Side-chain choices in a minibinder for a MarR family regulator

A glutamate near the end of a helix stands out at this site, offering hydrogen bonds from both side chain and backbone beside a largely nonpolar patch. It belongs to the target, a MarR family DNA-binding transcriptional regulator from Mycobacteriales. All structures and binding outcomes here are computed, with no experiment behind them.

Target sequence: MSGGTTRPVERPTLALLRTSRAMSEAVSVVTARFGLTVDQWLLLELLVDHRSSGLSMTELRELTGLTGPTLTRTVDRLISDALAHREVDAHDRRRVLVHVSTEGRAVHRRSVASVDKLEEEMGYVSEGAAPYVHGNT

Starting binder, 85 residues: MSFKQKMIEYFKKRKEKSKDPKMKKAFQEVIDYMEELEKDPELSDKEFVKKVINLIDKQVKISKKKGEYSGYVILLSFNVFLLSQ

Modelled complex:
């Protein structure tokens, strides 16, 4: 039996896990320049996108996939650094919403060009290859 | 085209499109190594991949030590190529 098969040399699940970790590490290099972990930057991105309404802890967990303890720690750190704050939801006083602060918006805005540059180097911006929505389908 | 040659051409295309001299250098180092490995007609695709992974691992360690992203982007590129095969 020859070893010359068309099968990749590595399981797709392992390749995906390694790809995810490599991507996270590359993003971490960039976000660290602005004093942020990858998780902090991810939360700031989401909070900036939802600045008019804020996001509940449940919504943040669903959108990020972070575990409860990790999410709580990350939100608490953003608040401690004055990049976000908590408010009680005017429409449901049992809900607490997280909102980005003015400084959080400013930090995020300063980072965007650096993250865009990295994404270009990672190959997500490719002429005529794939739409920008790949990975969402 | 062979599997090895497809990987070499993929990395050459990525190098050409890169705008970052550090990234171009990192891609070139991998390209040079792959071309040297290709001179051995007895080297299997599996052994070729293993040797290329070892070089990329070294680049990742250097990037981690220096706080740079080039090795991680190389590793990402390598894994994306493998997933596309």
């Amino acid at each position: 039996m020859s070893g010359g098969t068309t099968r990749p040399v590595e399981r797709p699940t392992l390749a995906l896990l390694r790809t995810s970790r490599a991507m996270s590490e590359a993003v971490s290099v960039v976000t660290a320049r602005f004093g942020l972990t990858v998780d902090q930057w991810l939360l700031l991105e989401l909070l900036v996108d939802h600045r008019s309404s804020g996001l509940s802890m449940t919504e943040l967990r669903e959108l990020t996939g972070l575990t409860g303890p990790t999410l709580t720690r990350t939100v608490d750190r953003l608040i401690s650094d004055a990049l976000a704050h908590r408010e009680v939801d005017a429409h449901d006083r049992r809900r607490v919403l997280v909102h980005v602060s003015t400084e959080g918006r400013a930090v995020h805005r300063r980072s965007v060009a650096s993250v865009d540059k990295l994404e270009e180097e990672m190959g997500y911006v490719s002429e005529g290859a794939a739409p920008y929505v790949h990975g969402n389908t | 085209m062979s599997f090895k040659q497809k990987m070499i051409e993929y990395f050459k295309k990525r190098k050409e499109k890169s705008k970052d001299p550090k990234m171009k250098k990192a891609f070139q180092e991998v390209i040079d190594y792959m071309e040297e490995l290709e001179k051995d007609p007895e080297l299997s695709d599996k052994e070729f991949v293993k040797k290329v992974i070892n070089l990329i691992d070294k680049q990742v360690k250097i990037s981690k030590k220096k706080g740079e992203y080039s090795g991680y982007v190389i590793l990402l590129s390598f894994n994306v190529f493998l997933l596309s095969q």

That glutamate, target E121, meets binder R14, S18, K19 and M23, while the binder's fourth helix lies along target A15 to V30 and reaches L118 and M122. Each step is compared with the reference, the best design so far, and mutations carry forward only when they improve on it.

Is predicted binding gained or reduced with Y72→R?

Prediction: Reduced. The tyrosine, in helix 4, rests against target E25, A26 and V29. With arginine the binder cannot be placed reliably, leaving no new contacts to interpret.

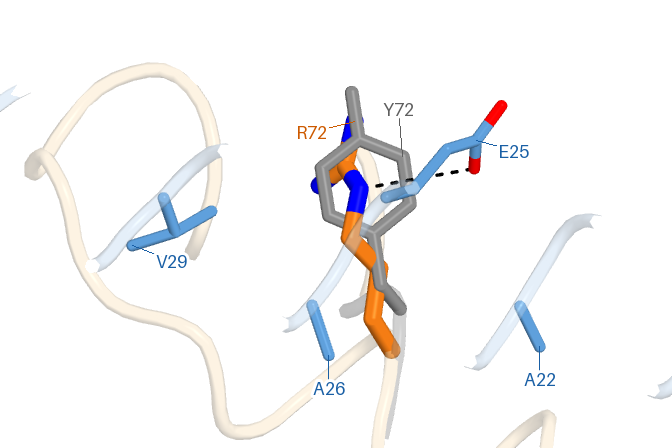
Y72→R beside target A22, E25, A26 and V29, with the old side chain gray, the new one orange and target residues blue. Dashes in these pictures mark polar contacts in a single prediction; some don't hold up in repeat predictions, and the text doesn't count them.

Is the K19→R version expected to bind better than the reference?

Prediction: No, they're on par. This loop residue keeps its backbone hydrogen bond to target E121 but loses its salt bridge to E120, suggesting the bridge is dispensable.

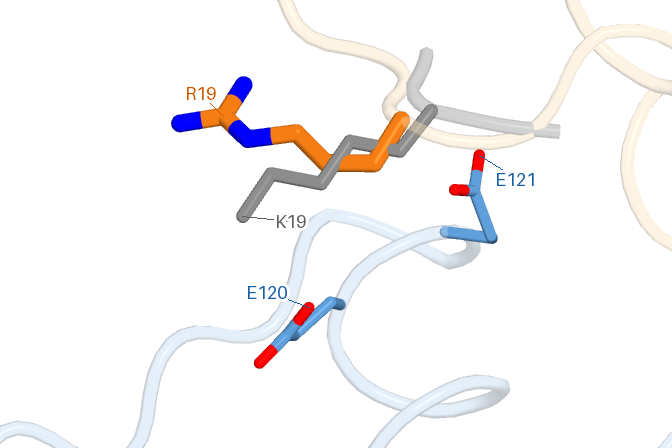
K19→R beside target E120 and E121.

Does Y72→L cost us any modelled binding?

Prediction: No cost; binding holds. Leucine retains target E25 and A26 but not V29. Binder R14 and K17 pick up target Y124, perhaps offsetting contacts lost by binder K19 and V73.

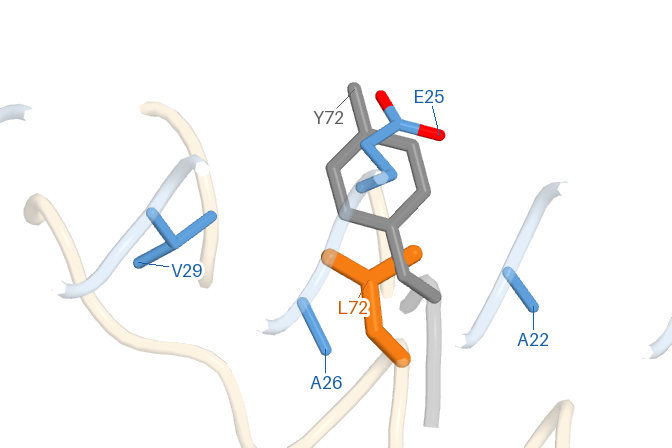
Y72→L with target A22, E25, A26 and V29.

Does predicted binding rise or fall with L76→Y/L83→F?

Prediction: Neither; it's about the same. In helix 4, tyrosine keeps target T19 and M122, adds M23 and hydrogen-bonds to Y124. Phenylalanine covers target A15 and L16, as leucine does. The added bulk brings no evident benefit.

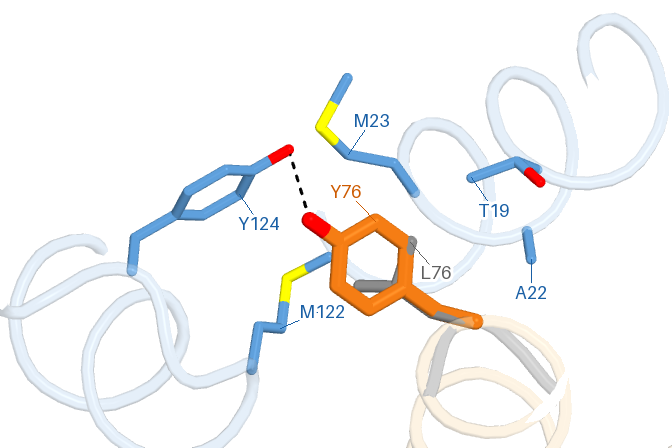
L76→Y among target T19, M23, M122 and Y124.

Should L76→I make a better binder than the reference?

Prediction: Yes, and it becomes the new reference. Leucine touches target T19 and M122, whereas isoleucine touches A22, M23 and M122. Branching nearer the backbone may fit this nonpolar patch better.

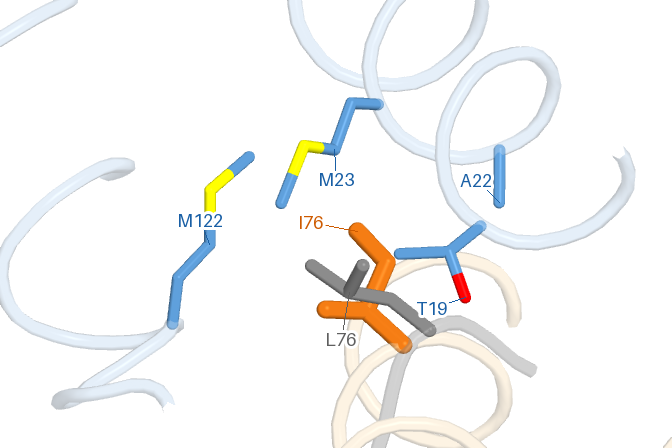
L76→I among target T19, A22, M23 and M122.

Is any computed binding lost with G67→K/Y72→F?

Prediction: No, it holds. Binder loop position 67 only grazes target V29 either way. Phenylalanine keeps target E25 and A26 while releasing A22 and V29, and binder K19 loses its bridge to target E120. The tyrosine hydroxyl appears unnecessary.

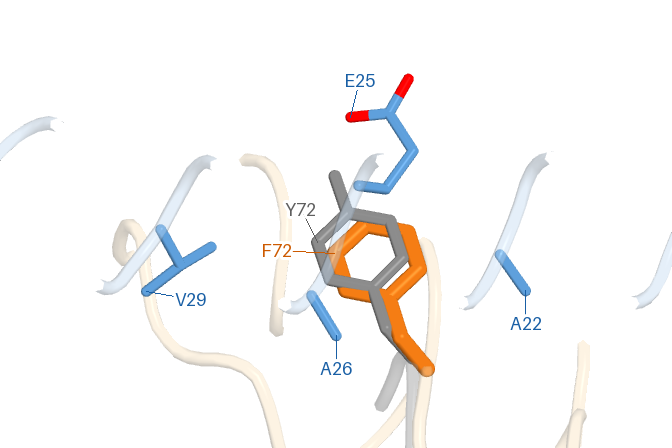
Y72→F beside target A22, E25, A26 and V29.

Is modelled binding gained or reduced with K46→L/V80→F?

Prediction: Neither. The original residues merely brush target P8 and Y124, respectively. Leucine in helix 3 now meets target V9, and phenylalanine in helix 4 meets target M23, yet this extra nonpolar contact yields no clear gain.

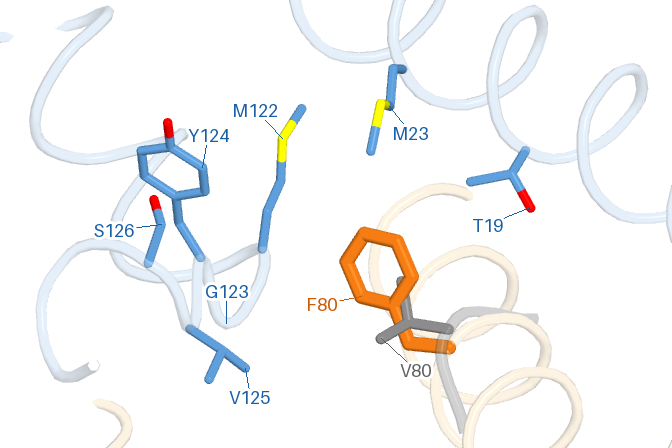
V80→F near target T19, M23 and Y124.

Is the S77→H/V80→N version expected to outdo the reference?

Prediction: Yes, it's the better binder, and both mutations carry forward. In helix 4, serine has no lasting partner, but histidine lies against target M122 and hydrogen-bonds to the E121 backbone. Asparagine turns a glancing contact with target Y124 into a hydrogen bond. Either new bond could help, as this step does not separate them.

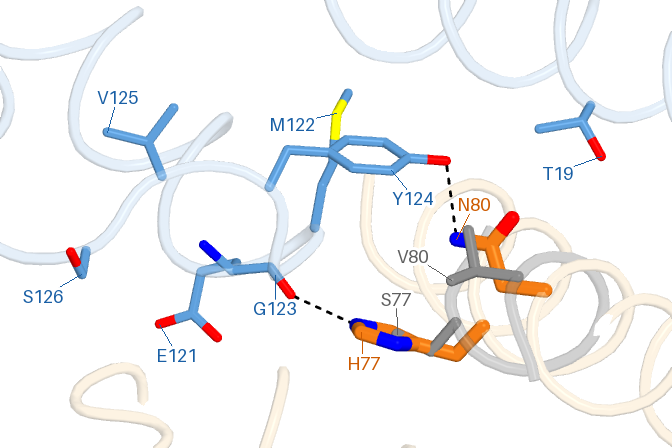
S77→H/V80→N with target E121, M122 and Y124.

Does K19→R/H77→F cost us any predicted binding?

Prediction: Yes, binding is weaker. Arginine preserves lysine's links to target E121 and E127. Phenylalanine stays against target M122 but cannot hydrogen-bond to the E121 backbone. That is a plausible cause, though the mutations come together and binder R14 also loses its bond to target E120.

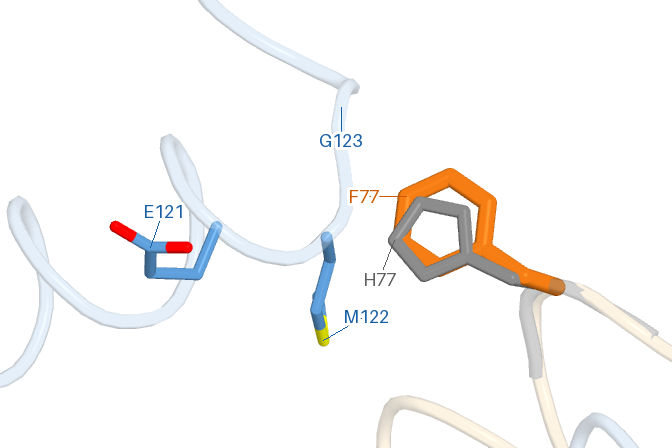
H77→F beside target E121, M122 and G123.

Does computed binding rise or fall with S18→H?

Prediction: It falls. The loop serine hydrogen-bonds to target E121, while histidine leans on that residue and bonds to its backbone. Binder K19 and M23 lose hold of the glutamate, and binder D20 brings a like charge close. The larger ring probably disturbs the loop's fit.

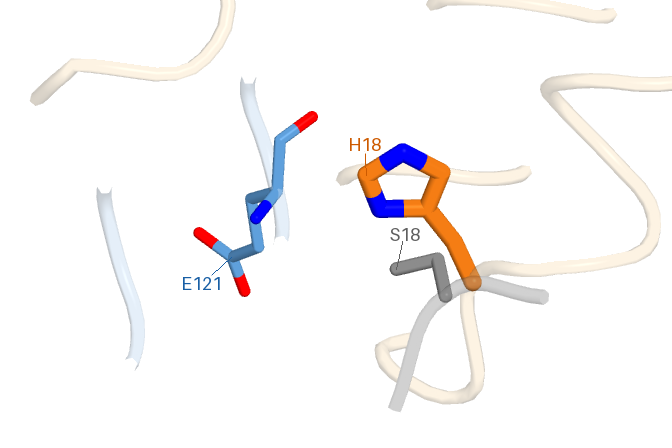
S18→H beside target E121.

Should S18→Y/Y72→K bind better than the reference?

Prediction: No, it's a far poorer binder. The mutations replace a serine bonded to target E121 and a tyrosine covering target A22, E25 and A26. No trustworthy arrangement of the complex emerges, so contacts cannot apportion the blame.

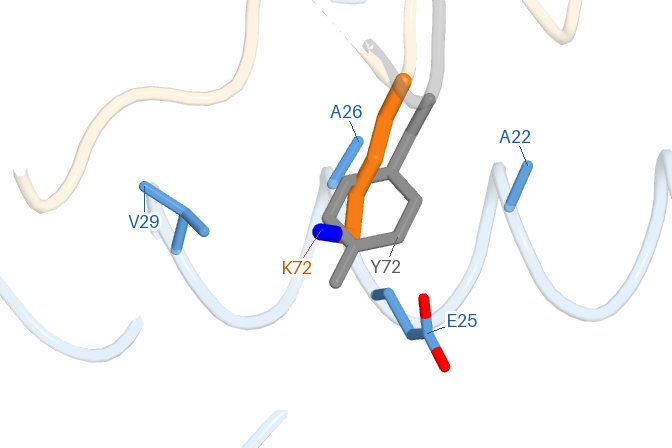
Y72→K with target A22, E25, A26 and V29.

Is any modelled binding lost with I76→L?

Prediction: Yes, it drops. Restoring leucine keeps target M23 and M122 but gives up T19 and A22, and binder N79 loses its hydrogen bond to target T19. In both directions of this swap, only isoleucine reaches A22, which may explain its advantage.

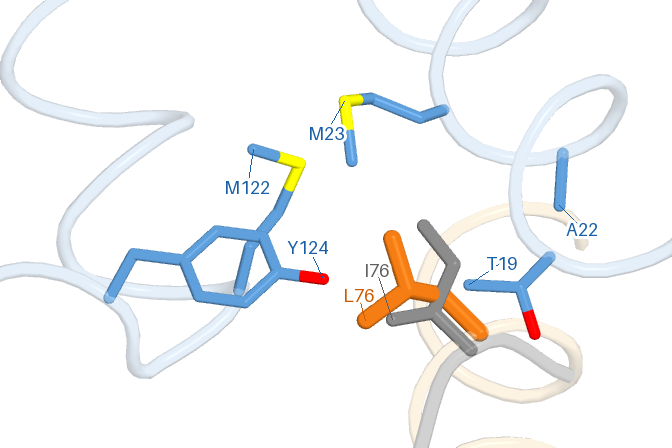
I76→L among target T19, A22, M23 and M122.

Is predicted binding gained or reduced with K19→D/Y72→K?

Prediction: Greatly reduced. Aspartate trades links to target E121 and E127 for a salt bridge to target K117, placing negative charge near E121, as binder D20 now does too. Lysine keeps target E25 and A26 but loses A22. Repulsion and poorer nonpolar cover may both contribute.

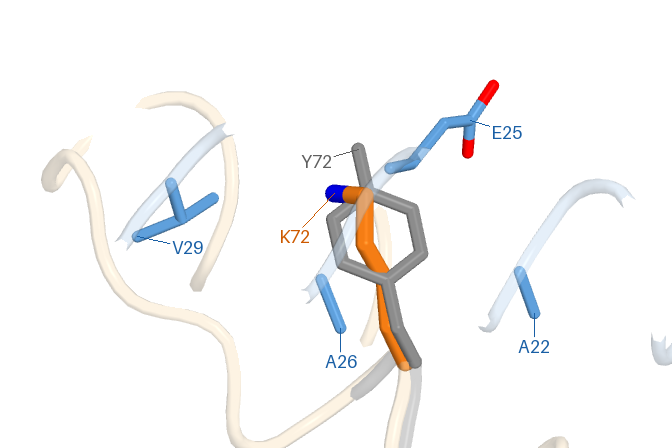
Y72→K beside target A22, E25, A26 and V29.

Is the I53→Q/N80→Q version expected to beat the reference?

Prediction: Yes, and it takes over as the reference. Binder position 53, in helix 3, goes from no stable contact to skimming target E10 and R18, while position 80 keeps its hydrogen bond to target Y124. These small differences do not explain the gain.

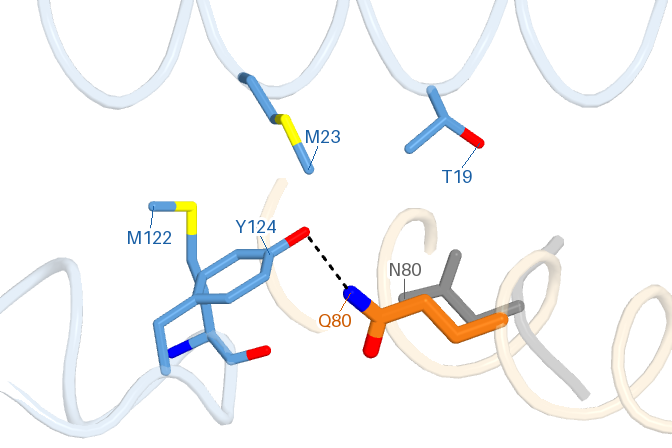
N80→Q near target T19, M23, M122 and Y124.

Does Y72→N/V73→I cost us any computed binding?

Prediction: Yes, binding weakens. Asparagine hydrogen-bonds to target E25 but leaves A22, and the neighbouring isoleucine adds target L118 to E121 and M122. Binder Q53 gains a hydrogen bond while K19 and N79 lose theirs. Less nonpolar surface at 72 is a possible cause, though not isolated here.

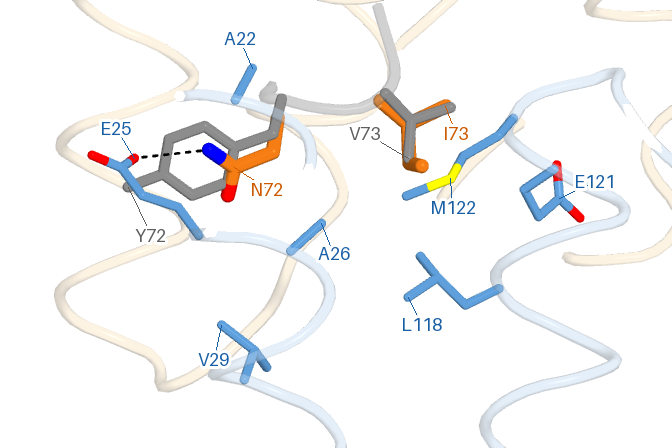
Y72→N/V73→I with target A22, E25, A26, L118, E121 and M122.

Is modelled binding gained or reduced with L75→V?

Prediction: Gained, and the mutation is kept. Both side chains touch target A22, but binder F3, N79 and L82 now reach target V9, A15 and E10, respectively, although N79 loses its hydrogen bond to target T19. The smaller valine may let helix 4 settle more snugly.

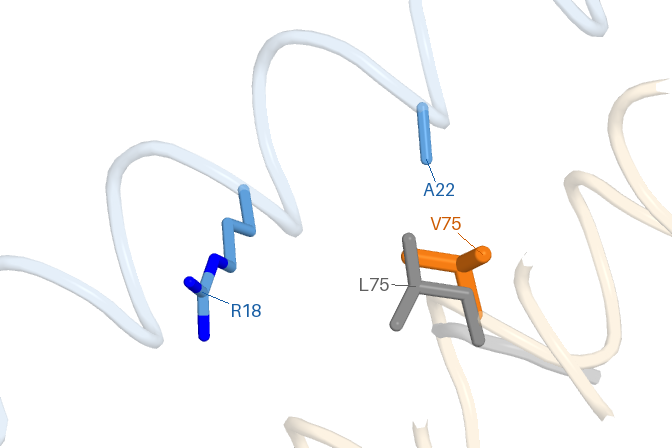
L75→V beside target R18 and A22.

Should Y69→R make a better binder than the reference?

Prediction: No, a poorer one. This helix 4 tyrosine covers target A26, V29, V30 and L118. Arginine keeps only V29 of these and nears the positive target R33. It forms a salt bridge with target E121, but binder S18 and M23 lose that partner. The bridge apparently cannot repay the losses.

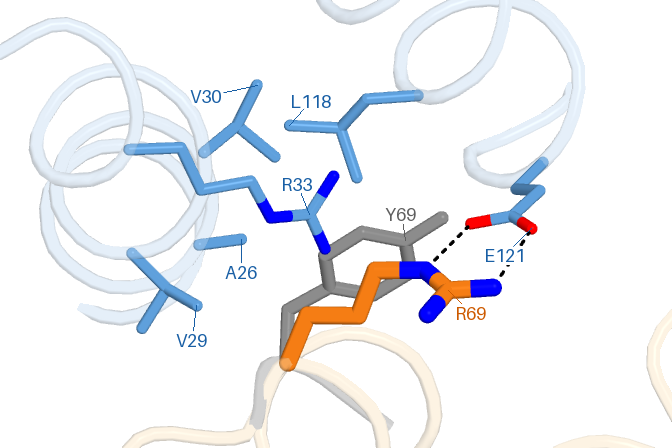
Y69→R among target A26, V29, V30, R33, L118 and E121.

Does Y72→L cost the present reference any predicted binding?

Prediction: No cost; binding holds, and tyrosine stays. Leucine keeps target A22, E25 and A26 but misses V29, while binder K64 gains a salt bridge to target E25. A nonpolar side chain without a ring again seems sufficient.

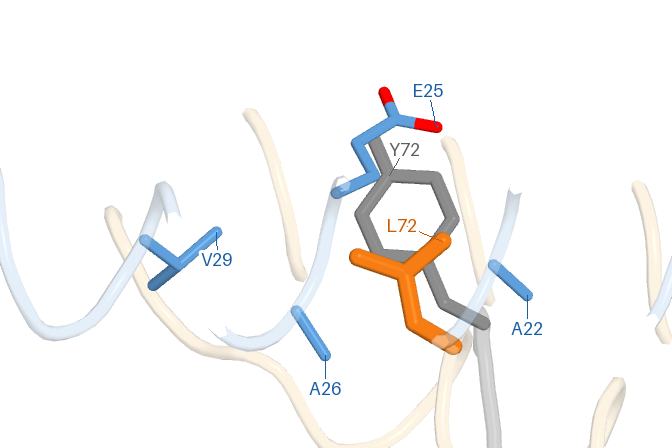
Y72→L beside target A22, E25, A26 and V29.

The best design overall carries I53→Q/L75→V/L76→I/S77→H/V80→Q. It has a confidently modelled interface and is predicted to bind far better than the start.

Final binder: MSFKQKMIEYFKKRKEKSKDPKMKKAFQEVIDYMEELEKDPELSDKEFVKKVQNLIDKQVKISKKKGEYSGYVIVIHFNQFLLSQ

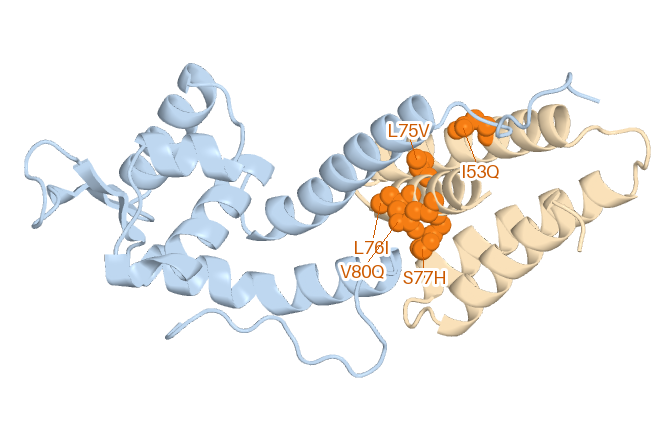
The whole final complex, with the target pale blue, the binder pale orange and side chains that differ from the start as orange spheres.

What does this target want from a binder?

The predictions favor a nonpolar face on helix 4 where shape matters more than bulk. That means tyrosine at binder position 69 over target A26, V29, V30 and L118, a compact valine at 75 against target A22, and isoleucine at 76 against target A22, M23 and M122. Binder position 72 accepts tyrosine, leucine and apparently phenylalanine.

Beside that face, they favor hydrogen-bond donors: binder R14, a small S18 and H77 around target E121, and binder Q80 at target Y124. The gains involving binder H77, Q80 and Q53 come from paired mutations, so their individual shares are uncertain.

They disfavor arginine at binder position 69 or 72 and a bulky ring at 18. On the weaker evidence of paired mutations, they also argue against lysine or asparagine at 72, phenylalanine at 77, and a negative charge at 19 next to target E121.